Nanobody variants against the UPF0201 protein ATG_18270

The target was the UPF0201 protein ATG_18270 from Thermoprotei.

Target sequence: MRLRVEAEVRPTEDLEKVRKAILNIFNIEDFRVVDAGEYRVLVGESGSITSLLKLRELIVRGKIADTARRIIAKNSTERYVSFKINKQAAFAGKLSFVEDDRESSLGPINVFIEARDSKELIDWLAPNTHEKAMMEMPRDL

Starting nanobody (both chains numbered sequentially): QVQLVESGGGLVQAGGSLRLSCAASGFTYRFAIYAWYRQAPGKEREWVAAIYSGSDNPKYADSVKGRFTISRDNAKNTVYLQMNSLKPEDTAVYYCYVDIFGEYWGQGTQVTVSA

In silico complex, binder last:
């Protein structure tokens, strides 16, 4: 499993605040900045499933698993999932999915996850009540 | 293993056009940062254009805005740089850059614009 997140850092934005927005949702230790002229892209990556534990907790406690599953599955393949989250909401510690770049004025946090089985990953991230009862054995992820 | 192969460079007269291609292999994601950089003799490498994963929002250096267009073909895993209205100051080695779980560079392709 590999997680990659990307967020634009506009000239008017504070890099550390954008990093904090990402860290409110994900456990990532490795960040780099990619130069794009006028502004920068903050890139965070992890190969550990523990990078996704905060995200899963936010989905479960927020009782938004059905919405999260639909959005995450929409752009999935067998080996990848992708979705976008609201950068300003993430800075406030809130998980809010974005389906269109125009829904976030400073750009979204783009999320990409490579997994051996994307269906199993989605089921683990966004369990429904029945699947949650069946999936209380998460040790093989 | 990620590999990048640039093509399309050459000699062109001022005002002409060239299209650079960067064929990427070793990954099948559409989730990458693609960029073009260039380096003229005796100068530092400079950023030219970029296109981001999950977005059709290309970015350009001021010196090329309106003349150059970056695009990608996800089915071919290929990024293009369409260069129009070329000027002698565009003469450089052009490098493809991909950021996808690492930083990868092509070998470069020479573009020479004669007056």
């Amino acid at each position: 499993m590999r997680l990659r997140v990307e967020a634009e850092v506009r000239p008017t934005e504070d890099l550390e605040k954008v990093r904090k927005a990402i860290l409110n949702i994900f456990n990532i230790e490795d960040f780099r900045v990619v130069d794009a002229g006028e502004y920068r892209v903050l890139v965070g990556e992890s190969g550990s499933i523990t990078s996704l534990l905060k995200l899963r907790e936010l989905i479960v406690r927020g009782k938004i698993a059905d919405t999260a599953r639909r959005i995450i599955a929409k752009n999935s393949t067998e080996r990848y999932v992708s979705f976008k989250i609201n950068k300003q909401a993430a800075f406030a510690g809130k998980l809010s999915f974005v389906e269109d770049d125009r829904e976030s004025s400073l750009g979204p946090i783009n999320v990409f996850i490579e997994a051996r089985d994307s269906k199993e990953l989605i089921d683990w991230l966004a369990p429904n009540t029945h699947e949650k009862a069946m999936m209380e054995m998460p040790r093989d992820l | 293993q990620v590999q990048l192969v640039e093509s399309g460079g050459g000699l062109v007269q001022a005002g002409g056009s060239l299209r650079l291609s960067c064929a990427a292999s070793g990954f099948t994601y559409r989730f990458a940062i693609y960029a073009w950089y260039r380096q003229a003799p005796g100068k530092e490498r400079e950023w030219v254009a970029a296109i981001y994963s999950g977005s059709d929002n290309p970015k350009y250096a001021d010196s090329v805005k309106g003349r150059f267009t970056i695009s990608r073909d996800n089915a071919k895993n290929t990024v293009y740089l369409q260069m129009n209205s070329l000027k002698p100051e565009d003469t450089a080695v052009y490098y493809c850059y991909v950021d996808i779980f690492g930083e990868y560079w092509g070998q470069g392709t020479q573009v020479t614009v004669s007056a």

All structures and effects on binding were computed predictions rather than measurements.

The first trial made the swap Phe31Met in the binder's CDR1, where the ring had rested on target Tyr80, Ser82 and Phe112. Predicted binding was essentially unchanged, and the starting design remained the parent sequence. Methionine kept only the Phe112 contact, and binder Thr28 lost its hydrogen bond to target Tyr80, apparently at little cost.

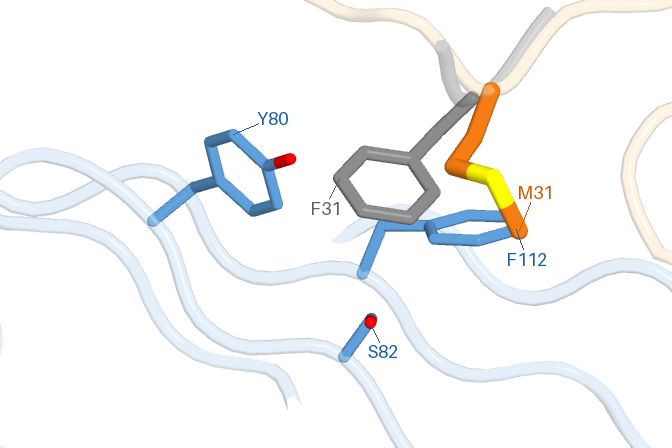
Phe31Met beside target Tyr80, Ser82 and Phe112, with the old side chain gray, the new one orange and target residues blue. Throughout, dashed lines are the polar contacts of just the one model drawn; a bond that most other predictions lack is treated as absent in the text.

Trial 2 combined Ala32Met, Ile33Arg and Tyr52Met. Ala32 had grazed target Glu6, Ile33 had packed against target Glu6, Val34 and Val41, and Tyr52 against target Tyr39 and Val41. Computed binding went down. Met32 found no steady partner, Arg33 made only glancing contacts, and Met52 moved to target Glu6. A long, charged side chain probably suited the two valines poorly.

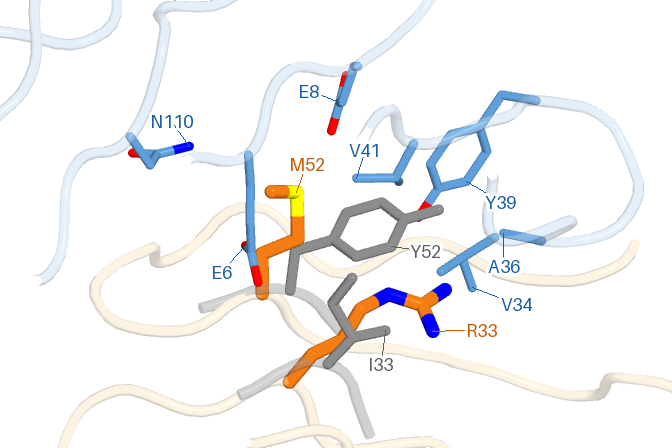
Ile33Arg and Tyr52Met with target Glu6, Val34, Tyr39 and Val41.

In trial 3, Glu103Arg replaced a CDR3 glutamate that had brushed target Arg32. The modelled interaction got stronger, and this variant became the parent sequence. Despite their like charges, Arg103 lay against target Arg32, and it also hydrogen-bonded to the backbone of target Val33. These contacts apparently outweighed the repulsion.

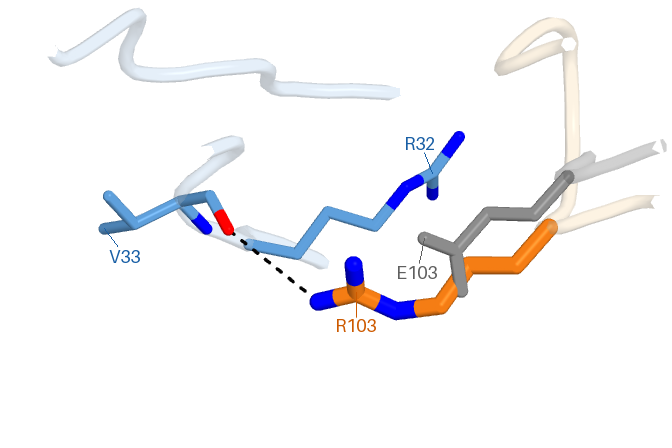
Glu103Arg with target Arg32 and Val33.

Trial 4 introduced Tyr29Thr, Tyr52Val, Lys59Phe and Gly102Arg. Tyr52 and Lys59 had shared target Tyr39, Gly102 had skimmed target Arg32 and Glu45, and Tyr29 had no stable contact. The variant scored far below the parent sequence. Val52 held only target Val41, Phe59 met target Glu8 and Tyr39, and the others added nothing. Losing the ring at position 52 may have contributed.

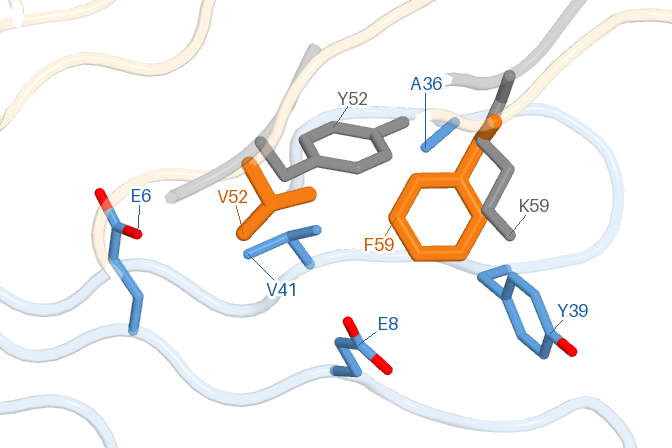
Tyr52Val and Lys59Phe with target Glu8, Tyr39 and Val41.

Thr28Asn, Phe31Met, Ser55Lys and Ile100Ser made up trial 5. Phe31 had contacted target Arg4, Ser82 and Phe112, Ile100 had leaned on target Arg4, Thr28 had grazed target Tyr80, and Ser55 had been free. Computed binding went up sharply, and all four swaps were carried forward. Asn28 hydrogen-bonded to target Glu114, while Met31 spread across target Arg2, Leu3, Arg4, Phe112 and Glu114. Lys55 approached target Lys84, and Ser100 made only light contacts. The new CDR1 contacts offered a plausible explanation, but Phe31Met alone had been neutral, so any benefit from it probably depended on other swaps.

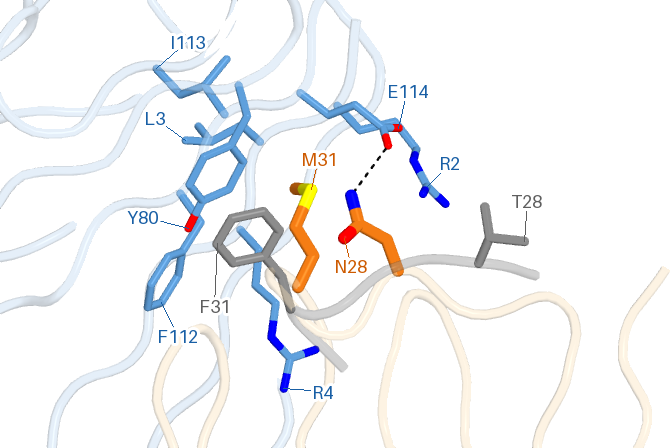
Phe31Met and Thr28Asn with target Arg2, Arg4, Phe112 and Glu114, the old binder laid onto the new pose.

Trial 6 tested Arg30Phe, Met31Phe, Tyr52Met and Arg103Gln. Arg30 had rested on target Tyr80 and Tyr52 had hydrogen-bonded to target Glu8, while Met31 and Arg103 made the contacts just described. Predicted binding was reduced. Phe30 only skimmed target Phe112, Phe31 reached just target Tyr80 and Phe112, and the hydrogen bonds from positions 52 and 103 disappeared. The cost may have been spread over several sites.

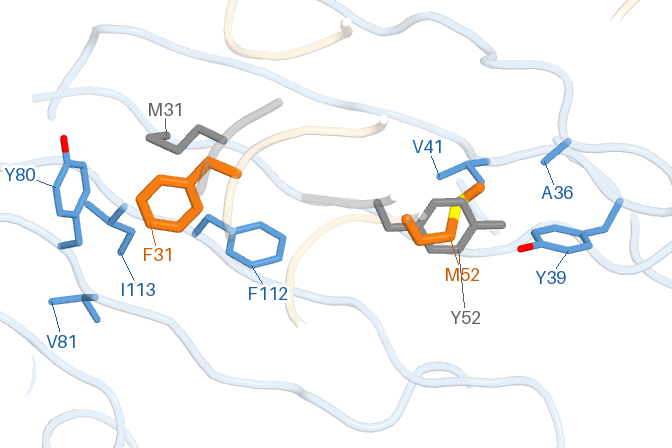
Met31Phe and Tyr52Met with target Val41, Tyr80 and Phe112.

Trial 7 brought together Ala32Leu, Ser53Asn, Ser100Arg and Phe101Tyr. Ala32 and Ser100 had bordered target Arg4, Ser53 had hydrogen-bonded to target Arg4 and Glu6, and Phe101 had lain against target Arg2 and Glu45. Predicted binding was much weaker. The nanobody could not be placed reliably, so crowding or repulsion around target Arg4 remained a conjecture.

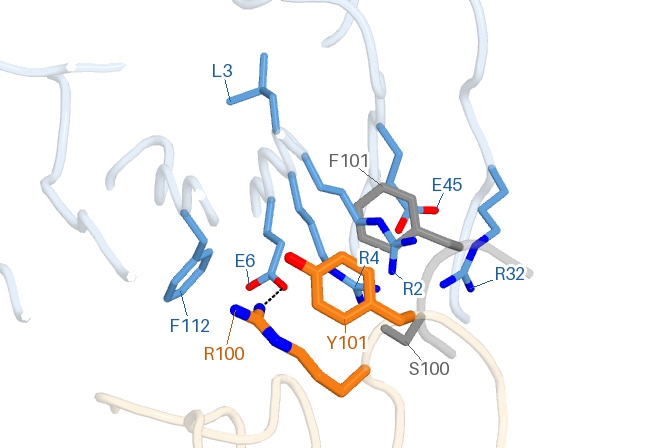
Phe101Tyr and Ser100Arg with target Arg2, Arg4, Arg32 and Glu45.

The single swap in trial 8, Ile33Gln, altered the side chain seated on target Glu6, Val34 and Val41. The modelled interaction got weaker. Glutamine retained only Val34, and binder Tyr37 and Arg103 lost hydrogen bonds to the target backbone, although others formed in CDR2. As with arginine earlier, the result suggested that this patch preferred a nonpolar partner.

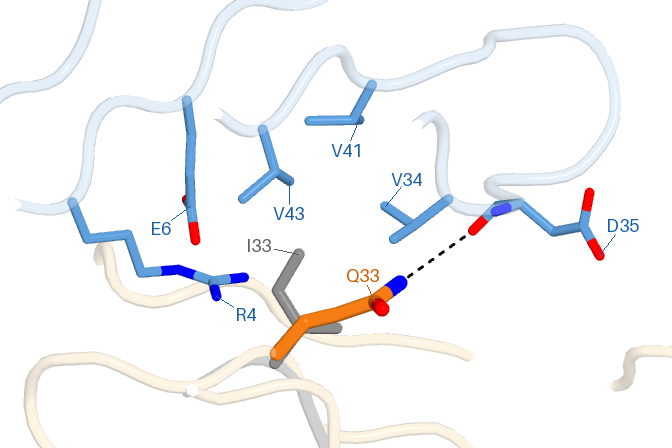
Ile33Gln with target Glu6, Val34 and Val41.

Trial 9 comprised Arg30Lys, Ala50Leu, Asp99Thr and Arg103Phe. Asp99 had formed salt bridges with target Arg4 and Arg32, Arg103 had bonded to target Val33, Arg30 had touched target Tyr80, and Ala50 had no steady partner. This combination scored below the parent sequence. Contacts at positions 30 and 50 changed little, but Thr99 kept only a backbone hydrogen bond to target Arg4, and Phe103 only packing against target Arg32. The lost salt bridges were a likely cause.

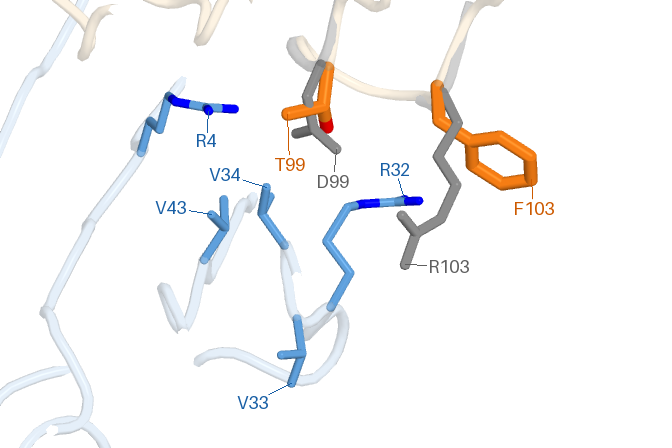
Asp99Thr and Arg103Phe with target Arg4, Arg32 and Val33.

Trial 10 applied Arg30Pro, Tyr52Phe, Asp99Ala and Phe101Tyr, at residues whose target partners had included Tyr80, Glu8, Arg4 and Glu45, respectively. Computed binding went down steeply. No dependable pose emerged to explain this, though alanine could not have preserved the salt bridges and proline may have distorted CDR1.

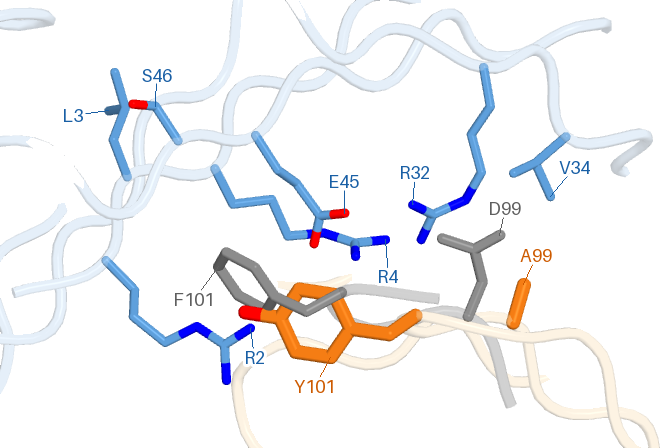
Phe101Tyr and Asp99Ala with target Arg2, Arg4, Arg32 and Glu45.

In trial 11, the swaps were Asn28Glu, Gly54Ser, Gly102Asp and Arg103Lys. Asn28 and Arg103 had hydrogen-bonded to target Glu114 and Val33, respectively, while the glycines had made little or no contact. Predicted binding was greatly reduced. The pose shifted, both bonds vanished, and binder Met31 left target Arg2 and Leu3. The new acidic side chains may have been repelled by target Glu114 and Glu45.

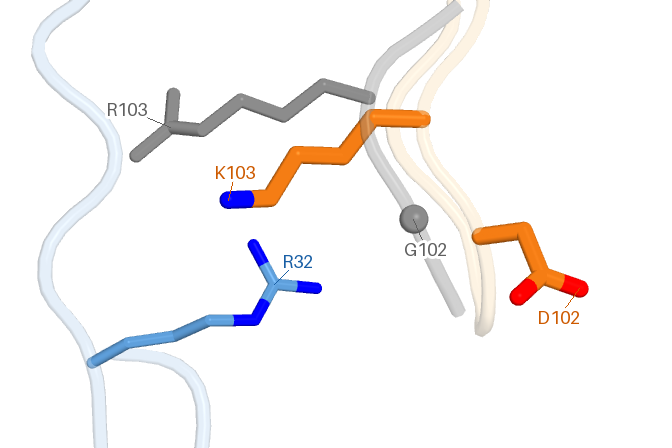
Arg103Lys and Gly102Asp with target Arg32, the old binder laid onto the new pose.

Trial 12 examined Ala32Trp, Tyr52His, Ser53Phe and Gly102His. Tyr52 had engaged target Glu8, Ala36 and Val41, and Ser53 target Arg4, Glu6 and Phe112, whereas Ala32 and Gly102 made marginal contacts. The modelled interaction got much weaker. The binder's placement was too uncertain to assign contacts, but enlarging three small residues may have overfilled the interface.

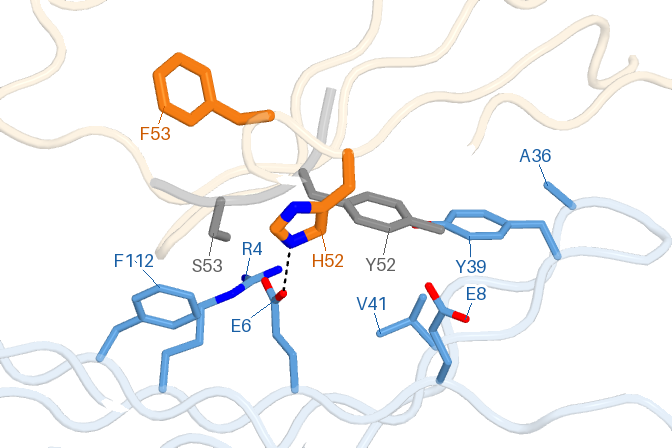
Tyr52His and Ser53Phe with target Arg4, Glu6, Glu8, Val41 and Phe112.

Ile33Val, Ser53Trp and Asp99Phe were tested in trial 13. The original residues had, respectively, covered the target's valine pair, hydrogen-bonded to its Arg4 and Glu6, and bridged its Arg4 and Arg32. The design scored far below the parent sequence. It adopted a different pose, with all three new residues on target Tyr80 and Phe112. Nonpolar packing there apparently could not replace the polar anchors.

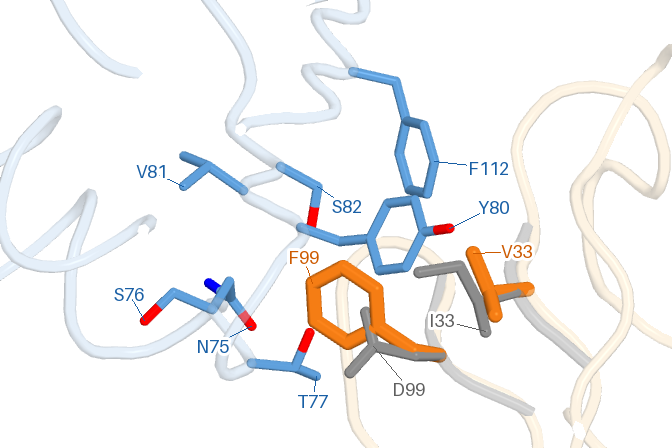
Asp99Phe and Ile33Val with target Tyr80, Ser82 and Phe112, the old binder laid onto the new pose.

Trial 14 made only Ser100Lys, at a serine in loose contact with target Arg4, Arg32 and Glu45. Predicted binding was far weaker. Lysine gained no firm partner, and binder Met31 lost target Arg2, Leu3 and Glu114. A long, positive side chain beside two arginines probably disturbed the surrounding fit, consistent with trial 7, which had included arginine here.

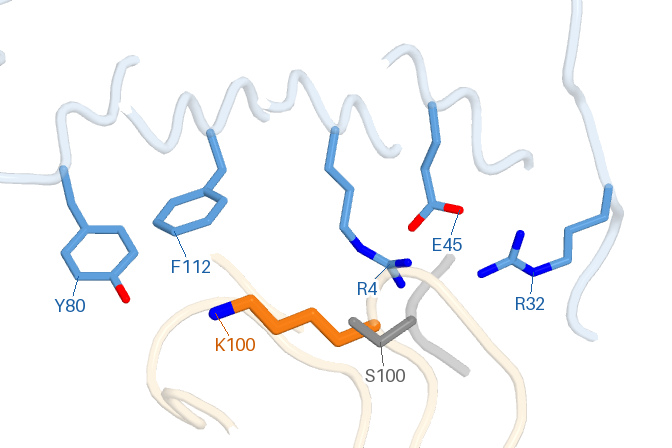
Ser100Lys with target Arg4, Arg32 and Glu45.

Trial 15 combined Tyr34Met, Tyr52Phe and Arg103Gln. Binder Tyr34 had lacked a steady contact, while Tyr52 and Arg103 had hydrogen-bonded to target Glu8 and Val33, respectively. Predicted binding was improved, and the variant became the parent sequence. Both bonds were lost, but Phe52 settled against target Ala36, Tyr39 and Val41, binder Trp47 gained target Tyr39, and binder Met31 gained target Tyr80. Gln103 stayed on target Arg32, and Met34 remained unengaged. Better nonpolar packing may have been responsible, although no swap was isolated.

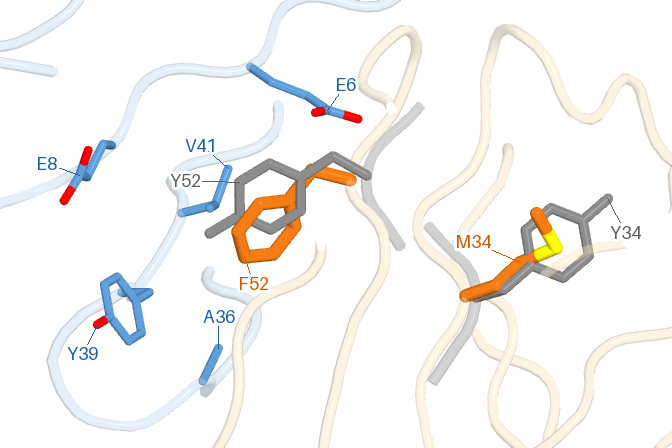
Tyr52Phe and Tyr34Met with target Glu8, Ala36, Tyr39 and Val41.

Trial 16 introduced Arg30Met, Ser53Asn and Asp99Trp. Arg30 had contacted target Tyr80, Ser53 target Glu6 and Phe112, and Asp99 the target's Arg4 and Arg32. Computed binding went down markedly. Met30 and Asn53 kept their partners, but Trp99 lay against target Arg32 and Glu45 without salt bridges, and binder Ile33 lost target Glu6 and Val41. Lost charge and added bulk at position 99 were the likeliest causes.

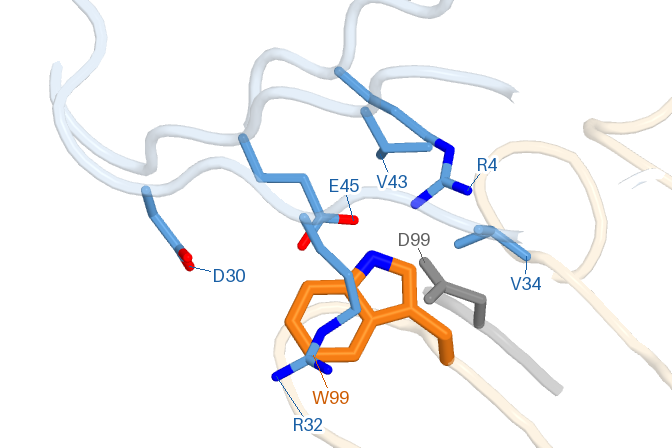
Asp99Trp with target Arg4, Arg32, Val34 and Glu45.

The best design came from trial 15, with far stronger predicted binding than the starting nanobody. It carried Thr28Asn, Phe31Met, Tyr34Met, Tyr52Phe, Ser55Lys, Ile100Ser and Glu103Gln.

Final sequence: QVQLVESGGGLVQAGGSLRLSCAASGFNYRMAIMAWYRQAPGKEREWVAAIFSGKDNPKYADSVKGRFTISRDNAKNTVYLQMNSLKPEDTAVYYCYVDSFGQYWGQGTQVTVSA

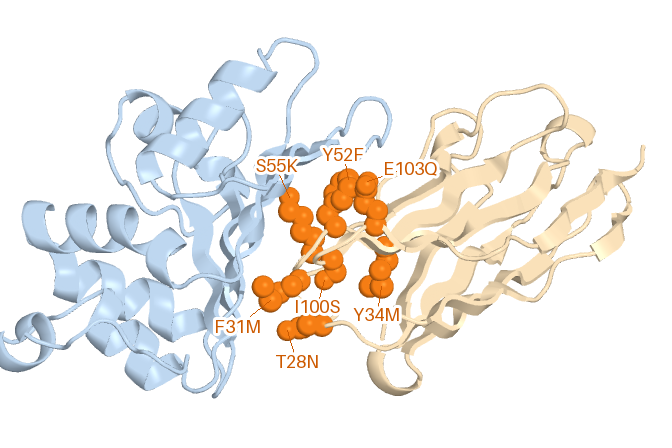
The final complex, with the target pale blue, the binder pale orange and side chains that differ from the start as orange spheres.

Overall, the predictions favored a binder with acidic Asp99 between target Arg4 and Arg32, small polar Ser53 at target Glu6, and Phe101 against target Arg2 and Glu45, although these positions were only changed in combinations. They also favored nonpolar Ile33 and aromatic Phe52 over target Val34, Ala36, Tyr39 and Val41, and flexible Met31 together with hydrogen-bonding Asn28 near target Glu114. Arginine or glutamine at binder position 103 fitted against target Arg32. The predictions disfavored polar side chains at binder position 33 and a long, positive one at 100, and, less certainly, added bulk at 32, 53 or 102.